Interviewer: The starting design is a minibinder against the thiamine biosynthesis protein ThiS from Verrucomicrobiota.

Target: MKVFLNDEARELAGETTVGDLLKDTDLSGLAGWAVAVNEQVVPREETADYELNEGDRVILVQATQGG

Starting design: PKEEIIEILREVEEYIKSKPPEYLREAKKEAMNKVVSLLGEEDNKKIQQYLFRLILALRKSNDREEIIEMARKVISKIENQ

Computed backbone of the complex, before any changes:
Amino acid sequence: MKVFLNDEARELAGETTVGDLLKDTDLSGLAGWAVAVNEQVVPREETADYELNEGDRVILVQATQGG
Amino acid sequence: PKEEIIEILREVEEYIKSKPPEYLREAKKEAMNKVVSLLGEEDNKKIQQYLFRLILALRKSNDREEIIEMARKVISKIENQ
């Protein structure tokens, strides 16, 4: 399954969720983050169950603590 | 509360307006950190989506005036919630 993460193509297993994708991204130590699929925000509590589909466009944005 | 969100977004708008165009990259970084933090604390799905529109503009646009206009539009949308 091919999706786009921040406009870069990614090849994923066929039953991958947003939560699975985020586990492969190191979000530890971040002040905040948000994720959207096809320009629709996915609430954090829904990411574990949000299944990705072929061609989905995922935008992950991260806030860093100052400094 | 939406009033606090609006105040923070007005500060973001003024921050971007206060910087010369050559500082846009740094201004976008600071603005992005504030808006992402607001989105992460917000429970209202409509407000989350409006904040994300501003995040997209901050991420994609290299036009300072376009970003300022998006900030104004987002503030207006949230005020009407």
């Amino acid at each position: 399954m091919k999706v786009f993460l921040n406009d870069e193509a990614r090849e994923l297993a066929g039953e991958t969720t947003v939560g699975d994708l985020l586990k492969d991204t190191d979000l530890s130590g971040l002040a905040g983050w948000a994720v959207a699929v096809n320009e629709q925000v996915v609430p954090r509590e829904e990411t574990a169950d949000y299944e990705l589909n072929e061609g989905d466009r995922v935008i992950l944005v991260q806030a860093t603590q100052g400094g | 509360p939406k009033e606090e969100i609006i105040e923070i977004l007005r500060e973001v708008e003024e921050y971007i307006k206060s910087k010369p165009p050559e500082y846009l990259r740094e201004a976008k970084k600071e603005a992005m950190n504030k808006v992402v933090s607001l989105l992460g604390e917000e429970d209202n799905k409509k407000i989350q989506q409006y904040l994300f529109r501003l995040i997209l503009a901050l991420r994609k646009s290299n036009d300072r005036e376009e970003i300022i206009e998006m900030a104004r539009k987002v503030i207006s949308k949230i005020e009407n919630q």

How does it sit?

Designer: Its second and third helices lie against the target. Binder V36, F52 and I55 cover a largely nonpolar strand surface including target A36, I59 and V61, while binder K45 and R59 form salt bridges with target E46 and D7. Every structure and binding outcome here is computed, not measured.

Interviewer: The first step combines F52L, I55L and L56I. What do the original residues touch?

Designer: F52 rests on target A36, V41 and I59, I55 on V61, and L56 on E39. Predicted binding is reduced. L52 reaches only target A36 and E39, L55 keeps V61, and I56 has no steady contact. Losing the broad aromatic ring may matter, but the replacements come together.

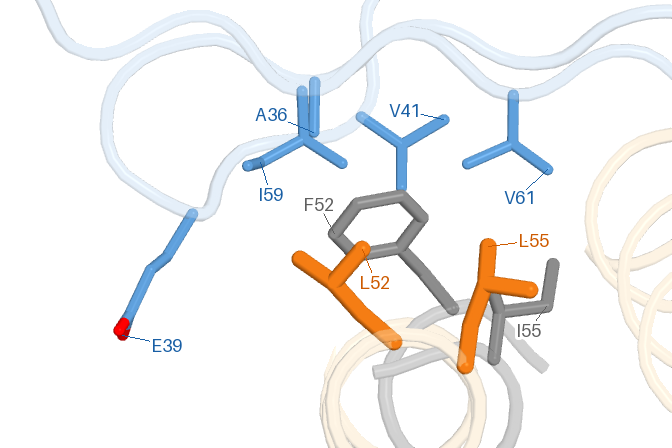
F52L and I55L near target A36, V41, I59 and V61, with old side chains gray, new ones orange and target residues blue. Here and below, any dashes link polar atoms that lie close in one sampled model; the text counts only contacts that most of the models share.

Interviewer: What about R59A?

Designer: Besides pairing with target D7, R59 lies against target I59. The replacement is predicted to diminish binding, and no reliable pose emerges. Alanine probably lacks the reach to hold this edge.

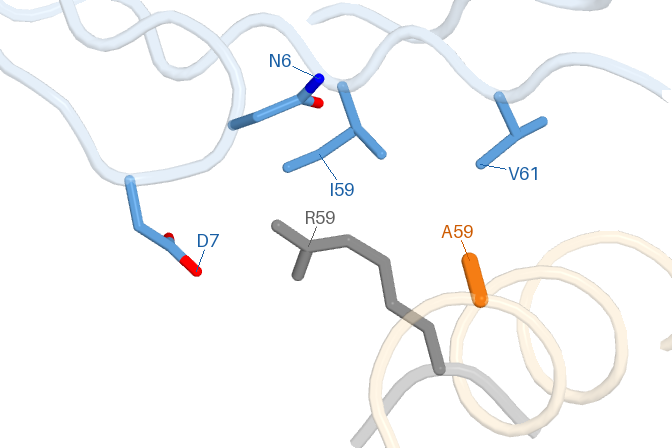
R59A near target N6, D7, I59 and V61.

Interviewer: And S37L, on the second helix?

Designer: S37 only grazes target A63. The modelled interaction gets stronger, making this the running best. Leucine settles against target A31 and A63, plausibly covering nonpolar surface that serine leaves exposed.

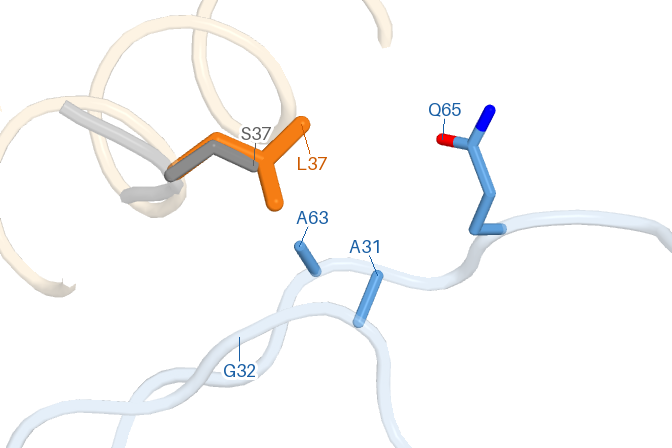
S37L near target A31, G32 and A63.

Interviewer: What happens with its neighbor, in V36Q?

Designer: V36 nestles among target W33, V61, Q62 and A63. Predicted binding is sharply reduced, with no dependable pose. A longer, polar side chain probably fits this snug site poorly.

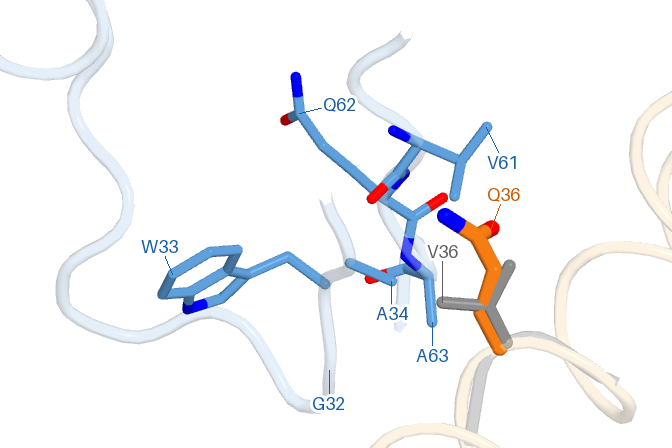
V36Q laid onto the earlier design's pose, near target W33, V61, Q62 and A63.

Interviewer: How about N33M, Q49K and I55Y together?

Designer: N33 touches target A63 and hydrogen-bonds to T64. Q49 bonds to the backbone of target E39 and V41 and touches Q40, while I55 meets V61. The modelled interaction gets much weaker, and the binder's placement becomes uncertain. Lost amide hydrogen bonds or tyrosine's bulk could each be responsible.

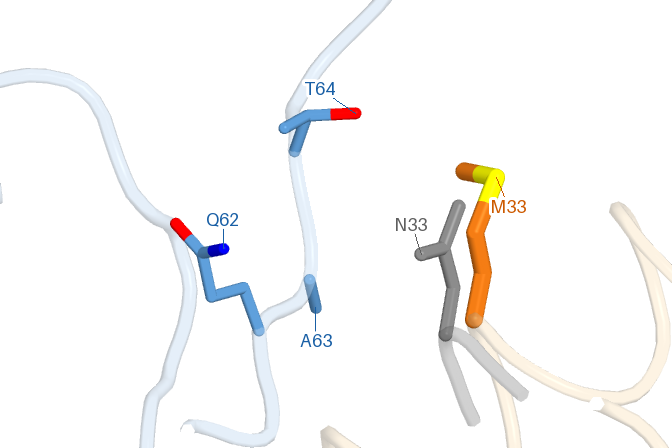
N33M near target Q62, A63 and T64.

Interviewer: And F52M with L56K and R59N?

Designer: F52 covers the strand surface, L56 leans on target E39, and R59 spans target D7 and I59. This step is predicted to diminish binding greatly, leaving no trustworthy pose. It probably strips too much packing from the third helix, though no replacement can be singled out.

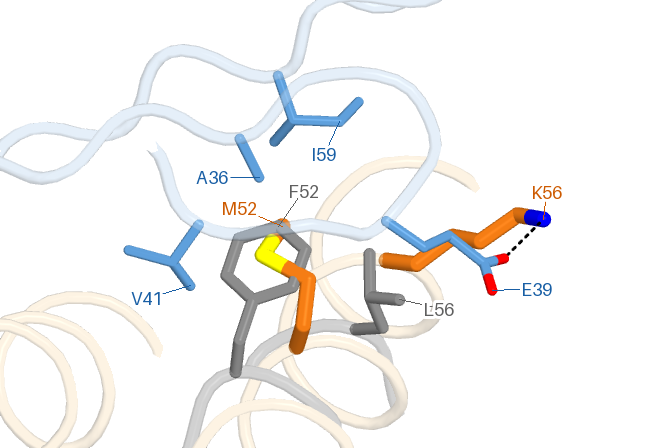
F52M and L56K near target A36, E39, V41 and I59.

Interviewer: What does G40A do?

Designer: G40 just brushes target W33 and R44. Predicted binding is improved, so alanine joins L37 in the running best. It adds only a light touch on target G32, and binder N33 loses a hydrogen bond to T64. The contacts explain little; alanine may simply steady the helix better than glycine.

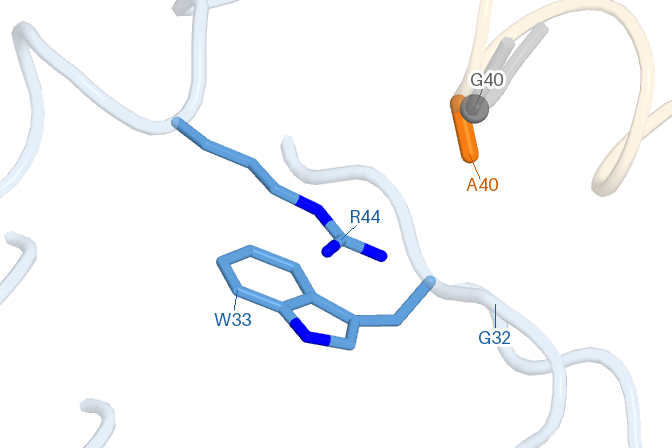
G40A near target G32, W33 and R44.

Interviewer: Next come K45V, R59V and K60Y.

Designer: K45 and R59 pair with target E46 and D7, and K60 skims D7. The modelled interaction gets far weaker. V45 has no steady partner and V59 hardly reaches target V61. Y60 hydrogen-bonds to target D7 and rests on I59, but that apparently cannot offset losing long, positive side chains beside acidic residues.

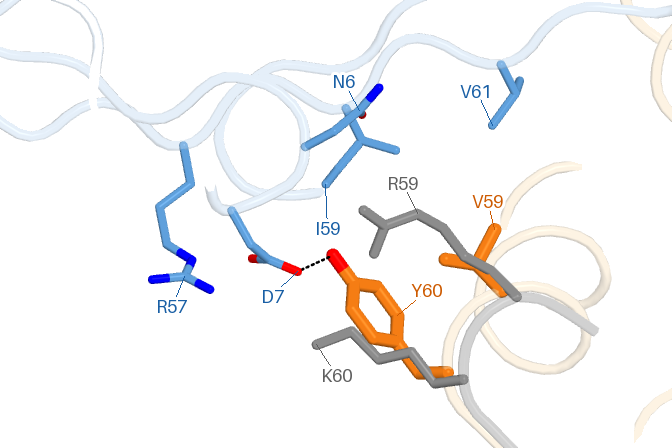
K60Y and R59V near target N6, D7, I59 and V61.

Interviewer: What about R10K, on the first helix?

Designer: R10 has no lasting contact with the target. Predicted binding is essentially unchanged, and the running best keeps arginine. Lysine makes no steady contact either, as expected for a similar residue away from the interface.

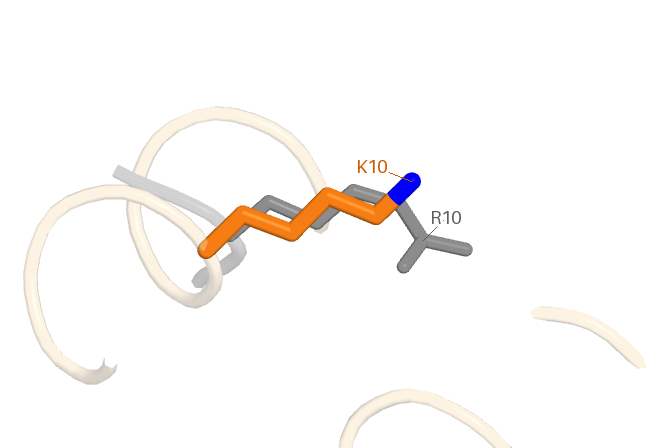
R10K, with no target residue close enough to draw.

Interviewer: And V36E?

Designer: Valine still occupies its site among target W33, V61, Q62 and A63. Glutamate is predicted to diminish binding severely. It keeps only V61, while binder N33 and L37 lose their packing, despite new salt bridges elsewhere. As with glutamine, the site seems to reject a longer, polar group.

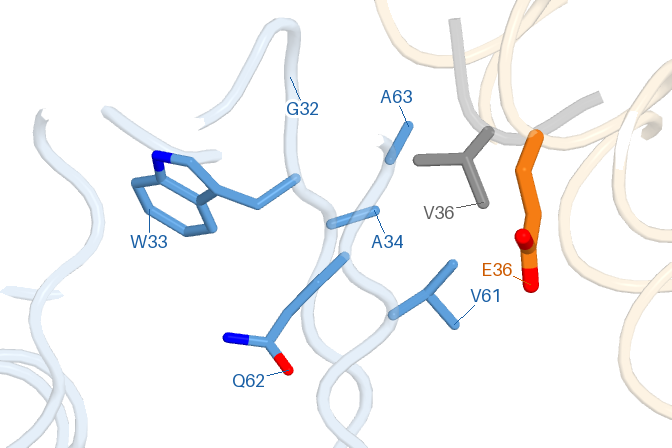
V36E near target W33, V61, Q62 and A63.

Interviewer: How do E30L, Q49V and L56H fare?

Designer: E30 has no steady partner, Q49 bonds to the target backbone, and L56 touches target E39. Predicted binding is greatly reduced. None of the new residues holds a contact, and binder K45 loses target E46. Valine's side chain cannot hydrogen-bond, so position 49 is a suspect, though not isolated.

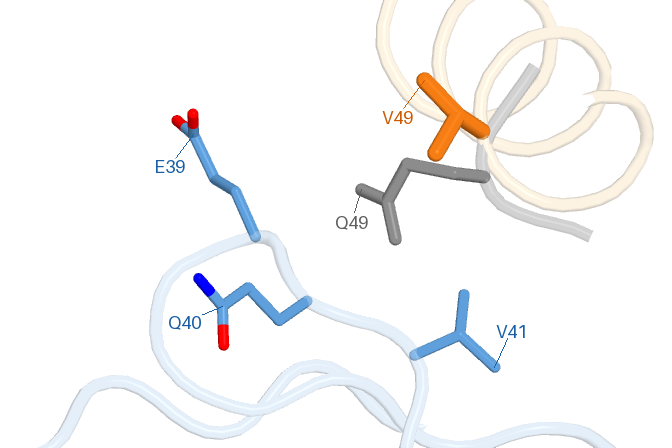
Q49V near target E39, Q40 and V41.

Interviewer: And E30K, I55L and R59N?

Designer: E30 is free of the target, I55 meets target V61, and R59 reaches D7 and I59. The modelled interaction gets much weaker. K30 stays free, L55 and N59 both touch target V61, and the pose shifts, drawing binder V36 off V61 and Q62. Losing arginine's reach may let the binder slide.

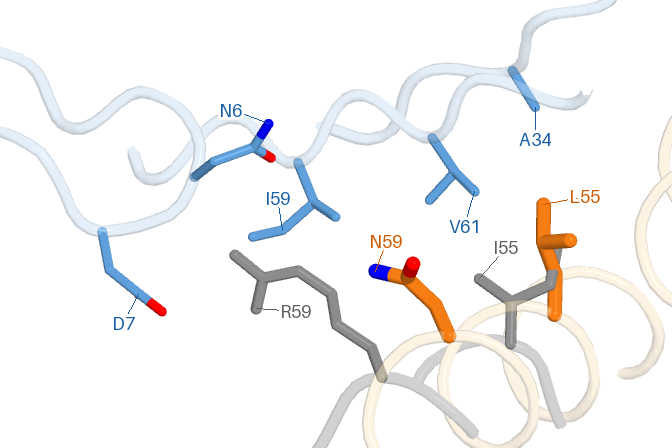
R59N and I55L near target D7, I59 and V61.

Interviewer: What about E30Q, L37V and Q48M?

Designer: E30 lacks a stable contact, L37 covers target A31 and A63, and Q48 lies on V41. The combination is predicted to boost binding and becomes the running best. Q30 remains unengaged, V37 keeps only A31, and M48 spans target V41 and P43. Methionine's flexible, nonpolar chain plausibly suits that patch, but the credit belongs to the set.

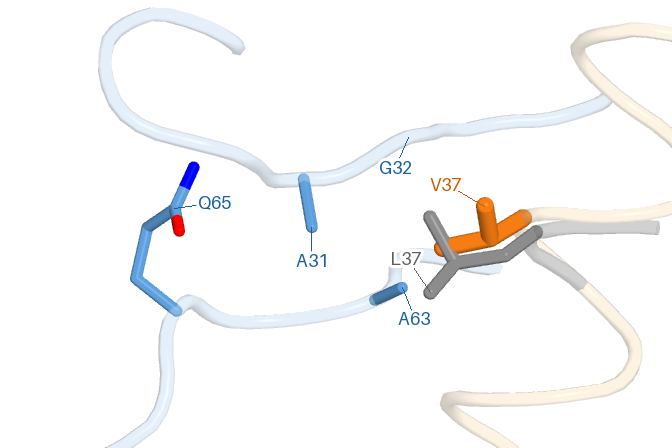
L37V near target A31, G32 and A63.

Interviewer: What does I55Y do alone?

Designer: I55 sits against target V61. Predicted binding is strongly reduced. Tyrosine still touches V61, but binder V36, V37 and L39 lose target W33, A31 and V41, respectively. The large ring may prop the second helix away, and could also explain the earlier combination containing it.

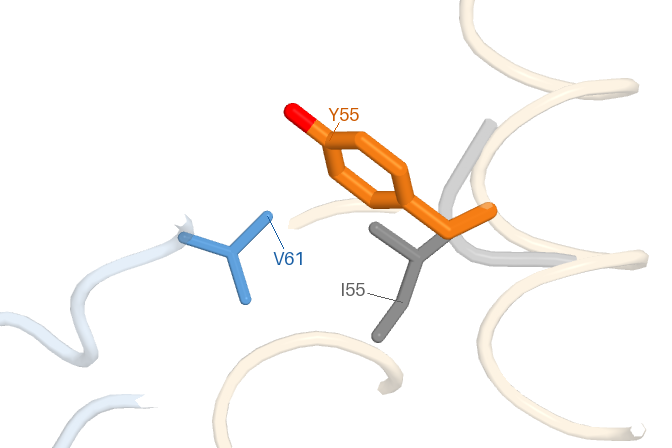
I55Y near target V61.

Interviewer: And R59V alone?

Designer: R59 still bridges to target D7 and lies along I59. The modelled interaction gets weaker. Valine only grazes target V61, and although binder K60 picks up D7, packing thins elsewhere. Like alanine and asparagine, it is probably too short.

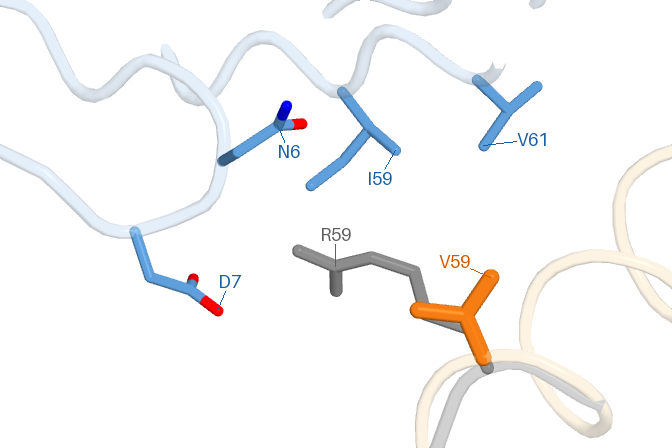
R59V near target D7, I59 and V61.

Interviewer: What about M32E, K45R and K60R?

Designer: M32 and K60 have no steady partners, while K45 touches target P43 and pairs with E46. Predicted binding is improved, and these replacements carry forward. E32 stays free, R45 keeps lysine's contacts, and R60 forms a salt bridge with target E39. Binder R59 trades its D7 bridge for a hydrogen bond to the backbone of target L60, so that bridge seems dispensable. The new polar contacts may drive the gain, but no replacement is isolated.

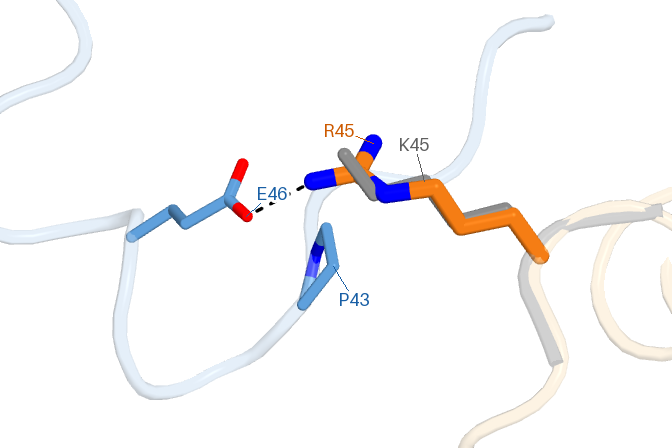
K45R near target P43 and E46.

Interviewer: Which design is best overall?

Designer: That one, carrying E30Q, M32E, S37V, G40A, K45R, Q48M and K60R. Its predicted binding is greatly improved over the start, and its modelled interface is confident.

Final design: PKEEIIEILREVEEYIKSKPPEYLREAKKQAENKVVVLLAEEDNRKIMQYLFRLILALRRSNDREEIIEMARKVISKIENQ

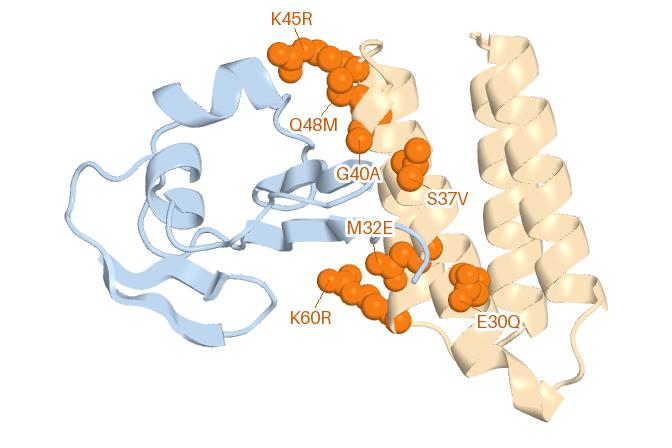
The final complex, with the target pale blue, the binder pale orange and side chains differing from the start as orange spheres.

Interviewer: So what does this target want from a binder?

Designer: The predictions favor compact, nonpolar residues against target V61, namely binder V36 and I55. Nearby, they favor leucine or valine at binder position 37 against target A31, and alanine at 40. With less certainty, since the evidence comes from combinations, they favor binder F52 and L56 over the strand and adjoining loop, M48 on target V41 and P43, and the amides N33 and Q49 bonding to the target backbone.

At the rim, long, positive side chains are favored: arginine at binder position 59 and, more tentatively, at 45 and 60, facing target E46 and E39. The predictions argue against long polar or acidic residues at binder position 36, a bulky ring at 55, and shorter side chains at 59.